# Matching side chains to a SnoaL-like protein

This site on a SnoaL-like protein from Cyclobacteriaceae mixes aromatic and aliphatic side chains with hydroxyls, amides and charges, spread over helices, strands and loops. A binder must cover the greasy parts while repaying the polar groups for any water it displaces. Which side chain belongs where?

Target sequence: MLKTQLSTILFVLLLSFTAKGQIESNIINAAHAYARAQINSDVEAILNFTHPGLIEQAGGREEMKKTWQKIYDNQQSKGIRLQEFRVKEPIQHTRSSGEIHALVPVVTTSKVPGGQLITETNLIAVSEEGNDRWYFLETTSIDERNVTKVLEKWDGSLILPFKKAPVFKEDKK

The starting design is a 66-residue minibinder with three helices: MKEEEEKKLEKLLEEKWDELLEFVGLIFGGFPHIFYRMIVEKDEELVKIVRKIAKQIVRNRLKKEE

A model of the two together, with the target as the first chain:
């Protein structure tokens, strides 16, 4: 009796760990795919990771695609390029009103005139429960005052980290 | 007249420019942080690109207030 109850409790705990690990793996895998899309300037993939409400506010998918291309062309003409987009752990996630929300730490490195800019920041990952579709928001411009204007179901259970200033690494010459 | 509506839009855009730049970052799903600090305010061409989206955001906000 007592040994059987302990074995059952241990088995349930193991199953719980497996389920939690799967959700985190799905988030991290999606974040890596998003990072690759950004590194490759893959606008179609980036738009697939962009919340439909944001696309609509920007004037639709085609308009947003044109704007991305113009911005990339401008950056390229100035010698600016995203060089590294590194996904870090640990992540945090929660459920709110039928959505999964996550904070995903990232480090980005951009080539700029005279050197590199290195930024430690976070992504918010969003999915509807029962859906394997992920959307990402970069949070450099996000705080508790404005996050709900995009994510209406954001409930504050995830704490947005304190903002870090970017670091400039000068080229040697 | 139409001019009054355009003046209201331009006034809001100017008053809220810094906040609108932050929202443009959200709308485009994570423009590099450096875009806002080093390029947007110094590049007239990039500013025009960003103002177009910012104007759309302000228009949508004004419609919701009606």
């Amino acid at each position: 009796m007592l040994k059987t109850q302990l074995s059952t409790i241990l088995f349930v705990l193991l199953l719980s760990f497996t389920a939690k690990g799967q959700i985190e793996s799905n988030i991290i895998n999606a974040a890596h795919a998003y990072a690759r899309a950004q590194i490759n300037s893959d606008v179609e993939a980036i738009l697939n990771f962009t919340h439909p409400g944001l696309i609509e506010q920007a004037g639709g998918r085609e308009e947003m695609k044109k704007t991305w291309q113009k911005i990339y062309d401008n950056q390229q003409s100035k010698g600016i390029r995203l060089q590294e987009f590194r996904v870090k752990e640990p992540i945090q996630h929660t459920r709110s009103s039928g959505e999964i929300h996550a904070l995903v730490p990232v480090v980005t490195t951009s080539k700029v005139p005279g050197g590199q800019l290195i930024t430690e920041t976070n992504l918010i990952a969003v999915s509807e429960e029962g859906n394997d579709r992920w959307y990402f928001l970069e949070t450099t411009s996000i705080d508790e005052r404005n996050v709900t204007k995009v994510l209406e179901k954001w409930d504050g259970s995830l704490i947005l980290p304190f903002k870090k200033a970017p670091v400039f690494k000068e080229d040697k010459k | 007249m139409k001019e009054e509506e355009e003046k209201k839009l331009e006034k809001l855009l100017e008053e809220k420019w810094d906040e609108l730049l932050e929202f443009v970052g959200l709308i485009f799903g994570g423009f590099p942080h450096i875009f806002y600090r080093m390029i947007v305010e110094k590049d007239e061409e990039l500013v025009k690109i960003v103002r177009k989206i910012a104007k759309q955001i302000v228009r949508n906000r004004l419609k919701k207030e009606e």

All structures here are computed, and every rise or fall in binding is a prediction that no measurement has confirmed. Each trial swaps binder residues in the best design so far, the incumbent, and is judged against it.

## Helix 1 and the loops

Q: Binder L26 packs against target I142 and V150, while binder E45 grazes target N74. What does L26R+E45R do?

A: Predicted binding is reduced, and the starting design stays. The variant has no reliable pose from which to read contacts. A charge at 26 plausibly suits its hydrocarbon partners poorly, but the charge reversal at 45 could also be responsible.

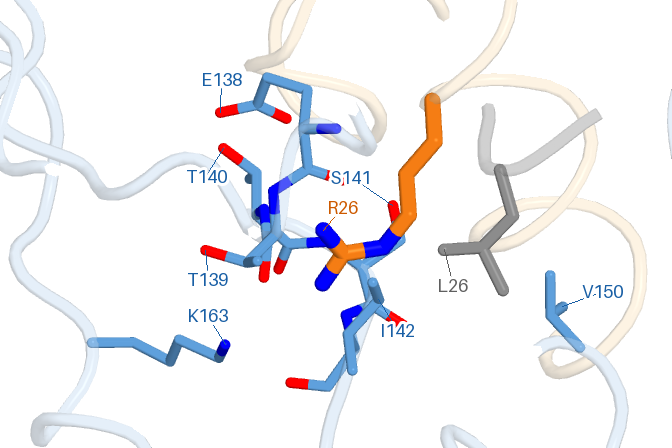
L26R near target I142 and V150, with the designs superimposed, the old side chain gray, the new one orange and target residues blue. In every panel, a dashed line is a polar contact in that particular model; the text counts only contacts that most of the models share.

Q: Binder G29, in the first loop, brushes target E138, and binder Q56 lies lightly against target Q57 and G59. How does G29P+Q56N fare?

A: Predicted binding is improved, and both swaps enter the incumbent. P29 packs on target Y34. N56 rests against target A58 and G59 and hydrogen-bonds to the A58 backbone. Proline may stiffen the loop, and the shorter amide may fit its partner better, though their contributions cannot be separated.

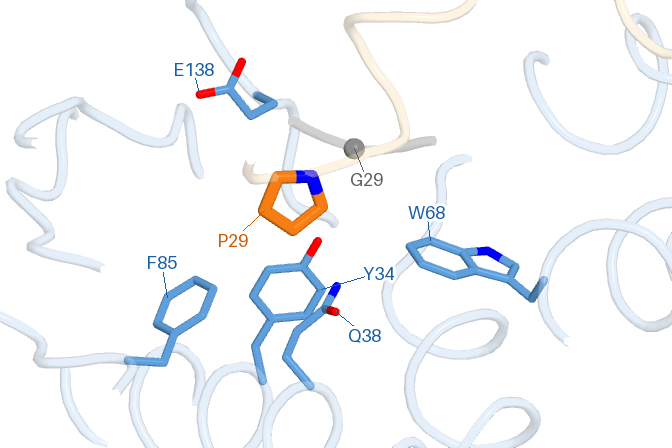
G29P near target Y34, Q38, W68 and E138, with the designs superimposed.

Q: Binder D43, in the second loop, forms a hydrogen bond with target N74 and a salt bridge with target K78. What follows from D43W?

A: Predicted binding is greatly reduced, so D43 stays. No dependable pose emerges. The likely reason is that tryptophan cannot pair with a lysine's charge and brings a bulky ring to a spot that suits a small carboxylate.

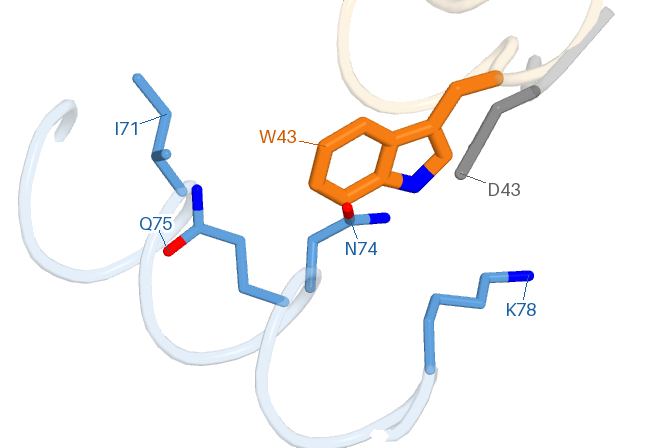
D43W near target N74 and K78, with the designs superimposed.

Q: Binder L26 lies on target I142 and V150. Binder R37 hydrogen-bonds to target N74 and packs on target I80. What is the effect of L26I+R37H?

A: The pair improves predicted binding and is carried forward. I26 keeps the leucine's partners and adds target S141, whereas H37 only skims target I80. Elsewhere, binder E22 gains a salt bridge to target R145. Helix 1 may now sit better, but neither swap is tested alone.

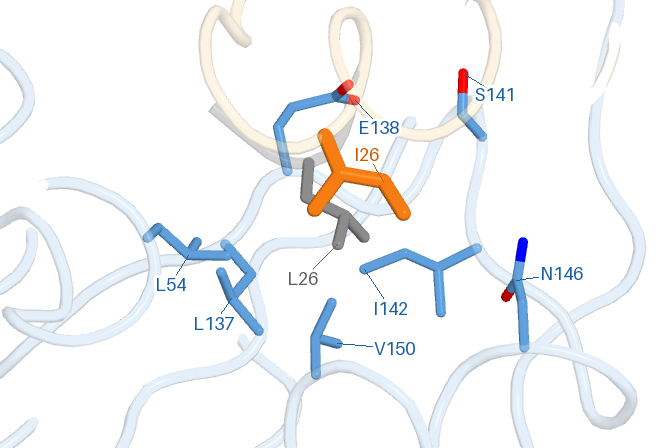
L26I with target S141, I142 and V150.

Q: Binder E22 pairs with target R145 and hydrogen-bonds to target N146, but also lies near the like charge of target D143. What happens with E22Y?

A: Predicted binding is reduced, and the incumbent stands. Y22 retains a hydrogen bond to target N146 and packs against it, S141 and I142. Added packing and relief from like-charge repulsion apparently do not repay the lost salt bridge.

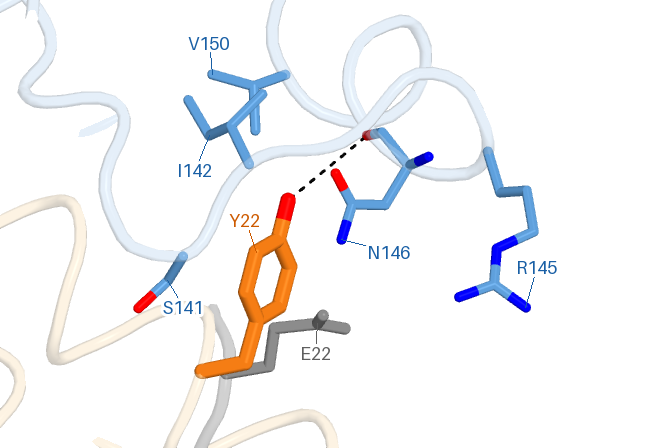
E22Y with target S141, I142, R145 and N146.

## Helix 3 and the first loop

Q: Binder N56 packs on target A58 and hydrogen-bonds to its backbone, while binder I57 hardly meets target Q57. How does N56L+I57F compare?

A: Here predicted binding is sharply reduced, and both swaps are dropped. The pose is too uncertain to interpret. Leucine cannot supply the amide's hydrogen bond, and phenylalanine might crowd the helix; either could contribute.

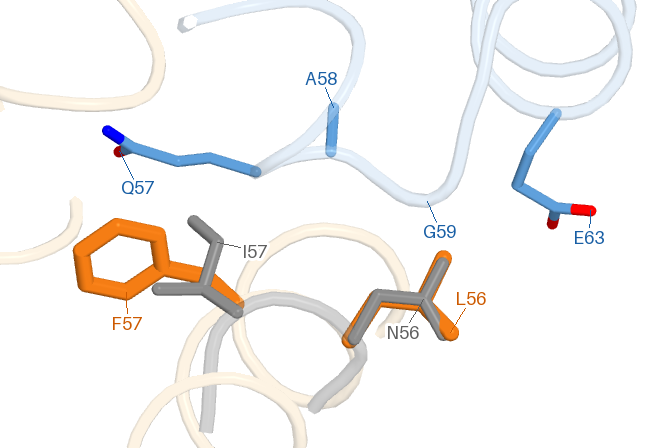
N56L+I57F near target Q57, A58, G59 and E63.

Q: Binder F31 packs against target Y72 and L82. What does F31E do?

A: Predicted binding is improved, and E31 joins the incumbent. The glutamate hydrogen-bonds to target T119. Its binder neighbours also resettle: I27 reaches target W68, F28 trades target M64 and T67 for Y72, and the P29 backbone hydrogen-bonds to target Q38. Position 31 seems to lie within reach of a polar surface, where a carboxylate can use a hydroxyl that phenylalanine cannot.

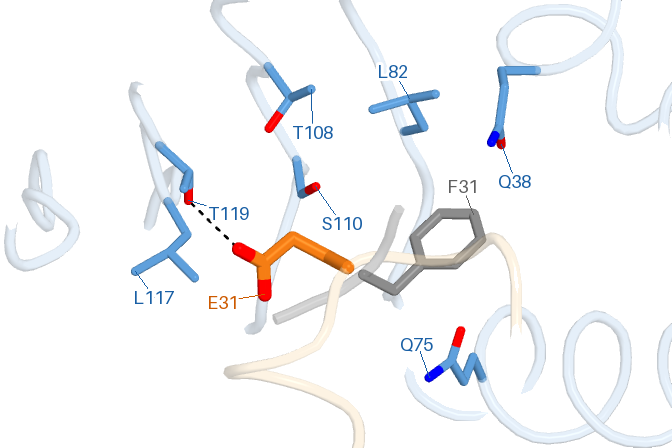
F31E with target L82, S110, L117 and T119.

## Helix 2 and the flanking helices

Q: Binder M38 rests on target Q75, and binder K48 has no lasting target contact. What comes of M38A+K48E?

A: Predicted binding is essentially unchanged, and the incumbent is kept. Neither new residue holds a contact, suggesting that the packing on target Q75 is dispensable. Binder F28 also returns from target Y72 to M64 and T67, so either arrangement appears workable.

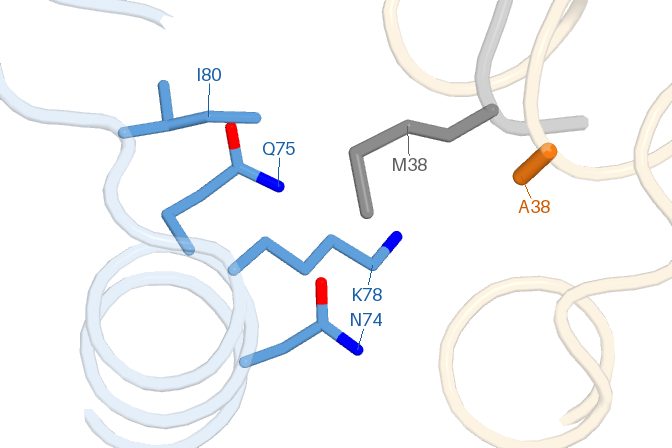
M38A near target N74, Q75, K78 and I80.

Q: Binder E19 makes no regular target contact, while binder P32 packs on target E138 and T140. How does E19D+P32G turn out?

A: Predicted binding is greatly reduced, and neither swap is kept. D19 remains out of contact, G32 scarcely reaches target T140, and binder P29 leaves target I46. Glycine removes both a packing surface and a backbone restraint at the start of helix 2. That is a plausible cause, although E19D may share the cost.

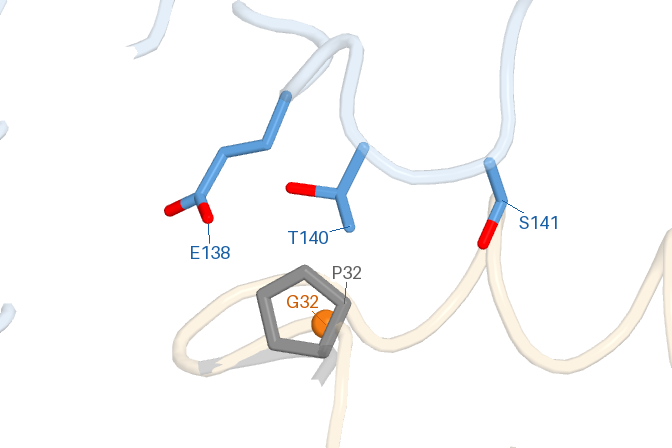
P32G with target E138, T140 and S141.

Q: Binder V24 has only a glancing contact with target W68. What is the result of V24Q?

A: Predicted binding is reduced by a wide margin, so valine stays. Q24 finds no steady partner, the pose moves, and binder F23 loses target L54 and Q57. The valine's own target contact explains little. It may instead support the binder's fold, holding its hydrophobic neighbours in place.

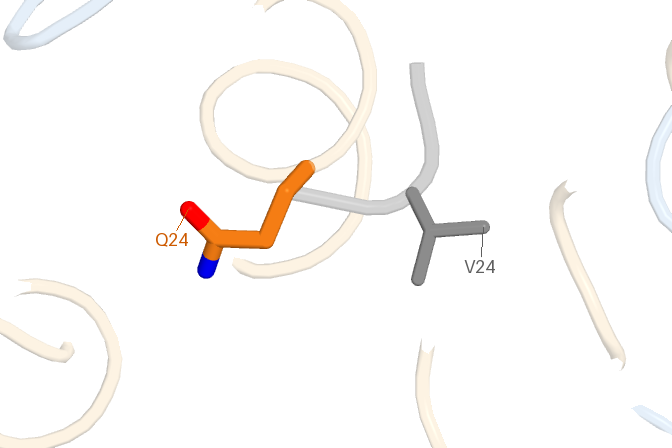
V24Q, with no target residue close enough to be drawn.

Q: Binder Y36 packs on target S141, and binder N60 hydrogen-bonds to the backbone of target E56 and Q57. What does Y36S+N60Y do?

A: The pair leaves predicted binding about unchanged and is not adopted. S36 loses contact, Y60 packs on target E56 and Q57 in place of the hydrogen bonds, and the pose shifts. Both positions may be tolerant, or a gain at one may offset a loss at the other.

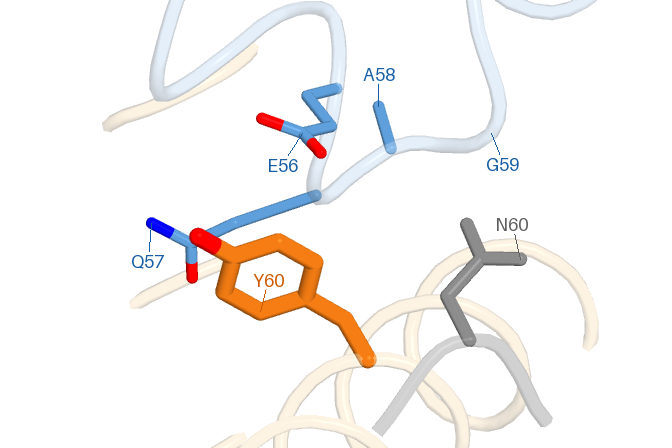
N60Y with target E56, Q57, A58 and G59.

Q: Binder E19 has no steady partner on the target, and binder E45 packs on target N74. How does E19D+E45T fare?

A: Predicted binding is reduced, leaving the incumbent in place. D19 again touches nothing consistently, T45 still packs on target N74, and binder F28 loses target Y72. These contacts do not explain the drop. Aspartate and threonine both favor helices less than glutamate does, so the cost may lie within the binder.

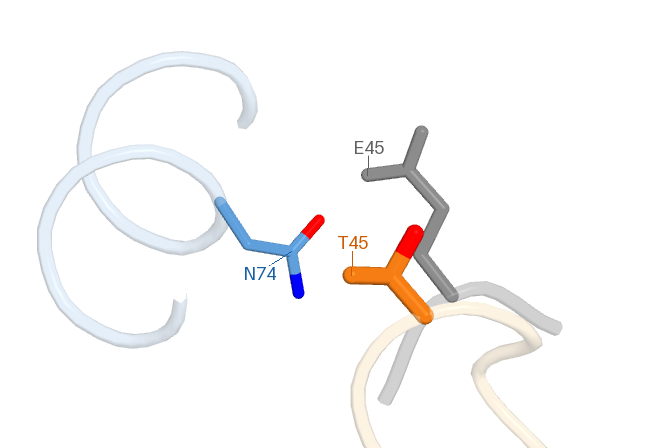
E45T beside target N74.

## The rim around target R145

Q: In the incumbent, binder E22 forms a salt bridge with target R145. What happens with E22M?

A: Predicted binding is greatly reduced, and E22 stays. M22 packs on target S141 and N146, while binder I26 gains a backbone hydrogen bond with target E138 but leaves S141. Methionine is long and flexible like glutamate, so the missing charge is the likely problem.

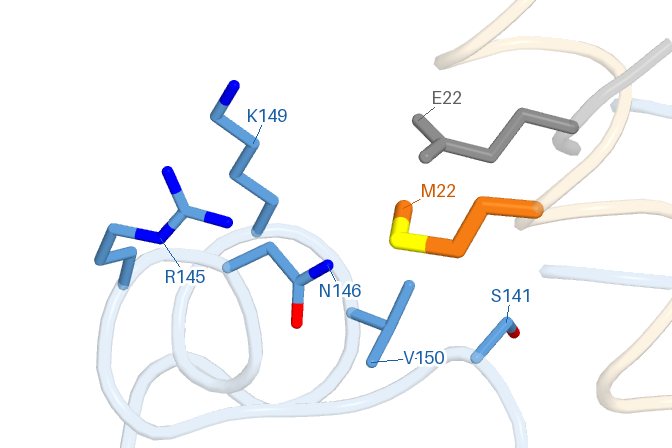
E22M with target S141, R145 and N146.

Q: Starting again from binder E22 paired with target R145, what does E22D do?

A: Predicted binding is again strongly reduced, and the swap is discarded. D22 packs on target S141 without forming the salt bridge, and binder F28 loses target W68 and Y72. Charge alone seems insufficient: aspartate, shorter by a methylene, probably cannot reach the arginine.

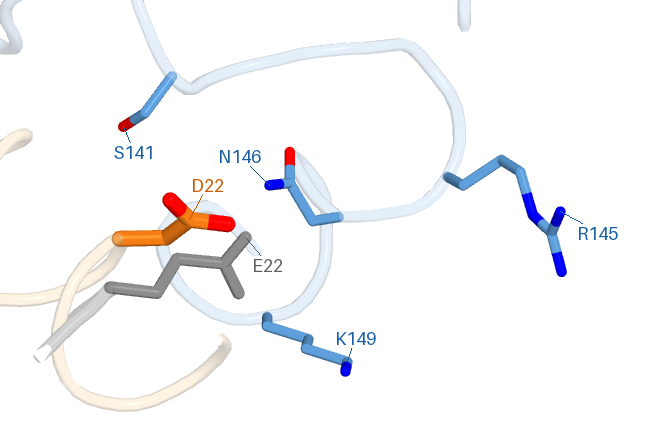
E22D with target S141, R145 and N146.

Q: What if E22I replaces the binder glutamate that pairs with target R145?

A: With isoleucine, predicted binding is greatly reduced, so the incumbent remains. I22 packs on target S141, and binder F28 again comes away from target W68 and Y72. Every replacement so far loses the salt bridge, which suggests that this position needs both reach and negative charge.

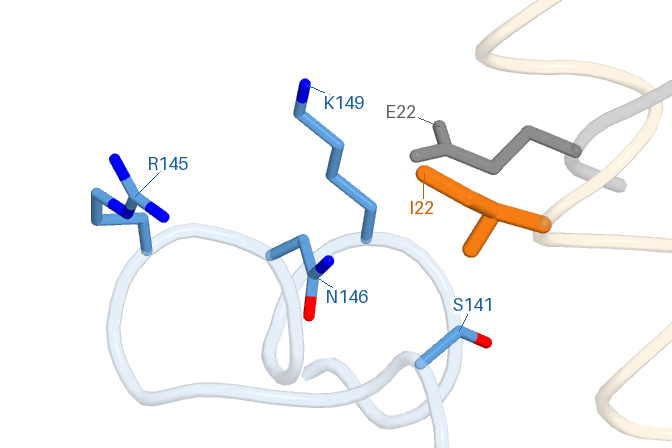
E22I with target S141, R145 and N146.

Q: Binder E22 pairs with target R145. Binder P29 packs on target I46 and W68, and its backbone hydrogen-bonds to target Q38. What is the effect of E22D+P29D?

A: Predicted binding is reduced, and neither swap is retained. The pose shifts, with D22 grazing target S141 and N146 and D29 grazing target E138. The loss is milder than with E22D alone, so it cannot be pinned on removing the proline. The contacts do not explain that difference.

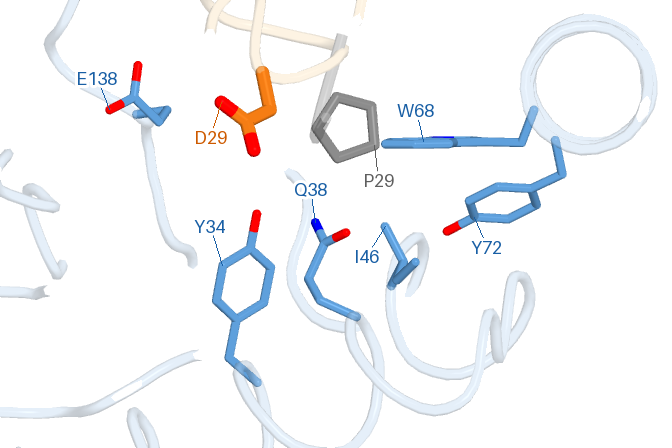
P29D near target Q38, I46, W68 and E138.

## The whole interface

The best design comes from the F31E trial and carries L26I+G29P+F31E+R37H+Q56N. Its predicted binding is greatly improved over the start, and its interface is modelled with confidence.

Final sequence: MKEEEEKKLEKLLEEKWDELLEFVGIIFPGEPHIFYHMIVEKDEELVKIVRKIAKNIVRNRLKKEE

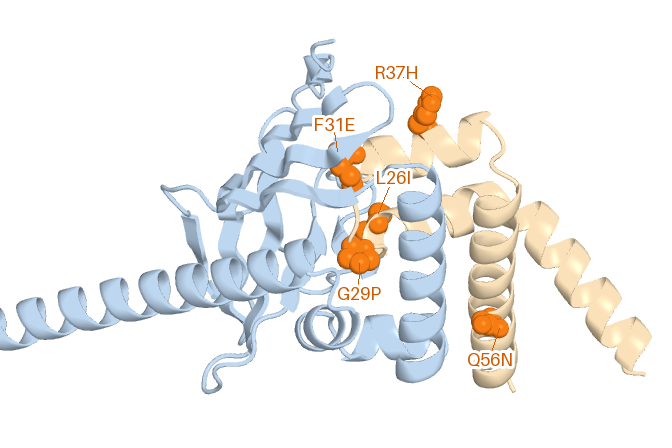
The final complex, with the target pale blue, the binder pale orange and the side chains that differ from the start as orange spheres.

The predictions favor a hydrophobic centre with well-placed polar partners around it. Binder F23, I26, I27, F28, P29 and I53 cover target L54, M64, W68, I71, I142 and V150, while binder I34 meets target I80, V112 and L117. Most of these binder positions are never varied, so their support comes from the modelled contacts.

The clearest preferences come from single swaps at binder positions: glutamate at 22 to reach target R145, glutamate over phenylalanine at 31 near target T119, aspartate over tryptophan at 43 beside target N74 and K78, and valine over glutamine at 24. Paired swaps lend weaker support to isoleucine at 26, proline at 29 and 32, histidine at 37 and asparagine at 56, which finally hydrogen-bonds to target E63. Binder positions 36, 38, 48 and 60 look more forgiving.

The predictions argue against trading these salt bridges for packing, shortening the acid at 22, or assuming that a residue with little target contact is free to change.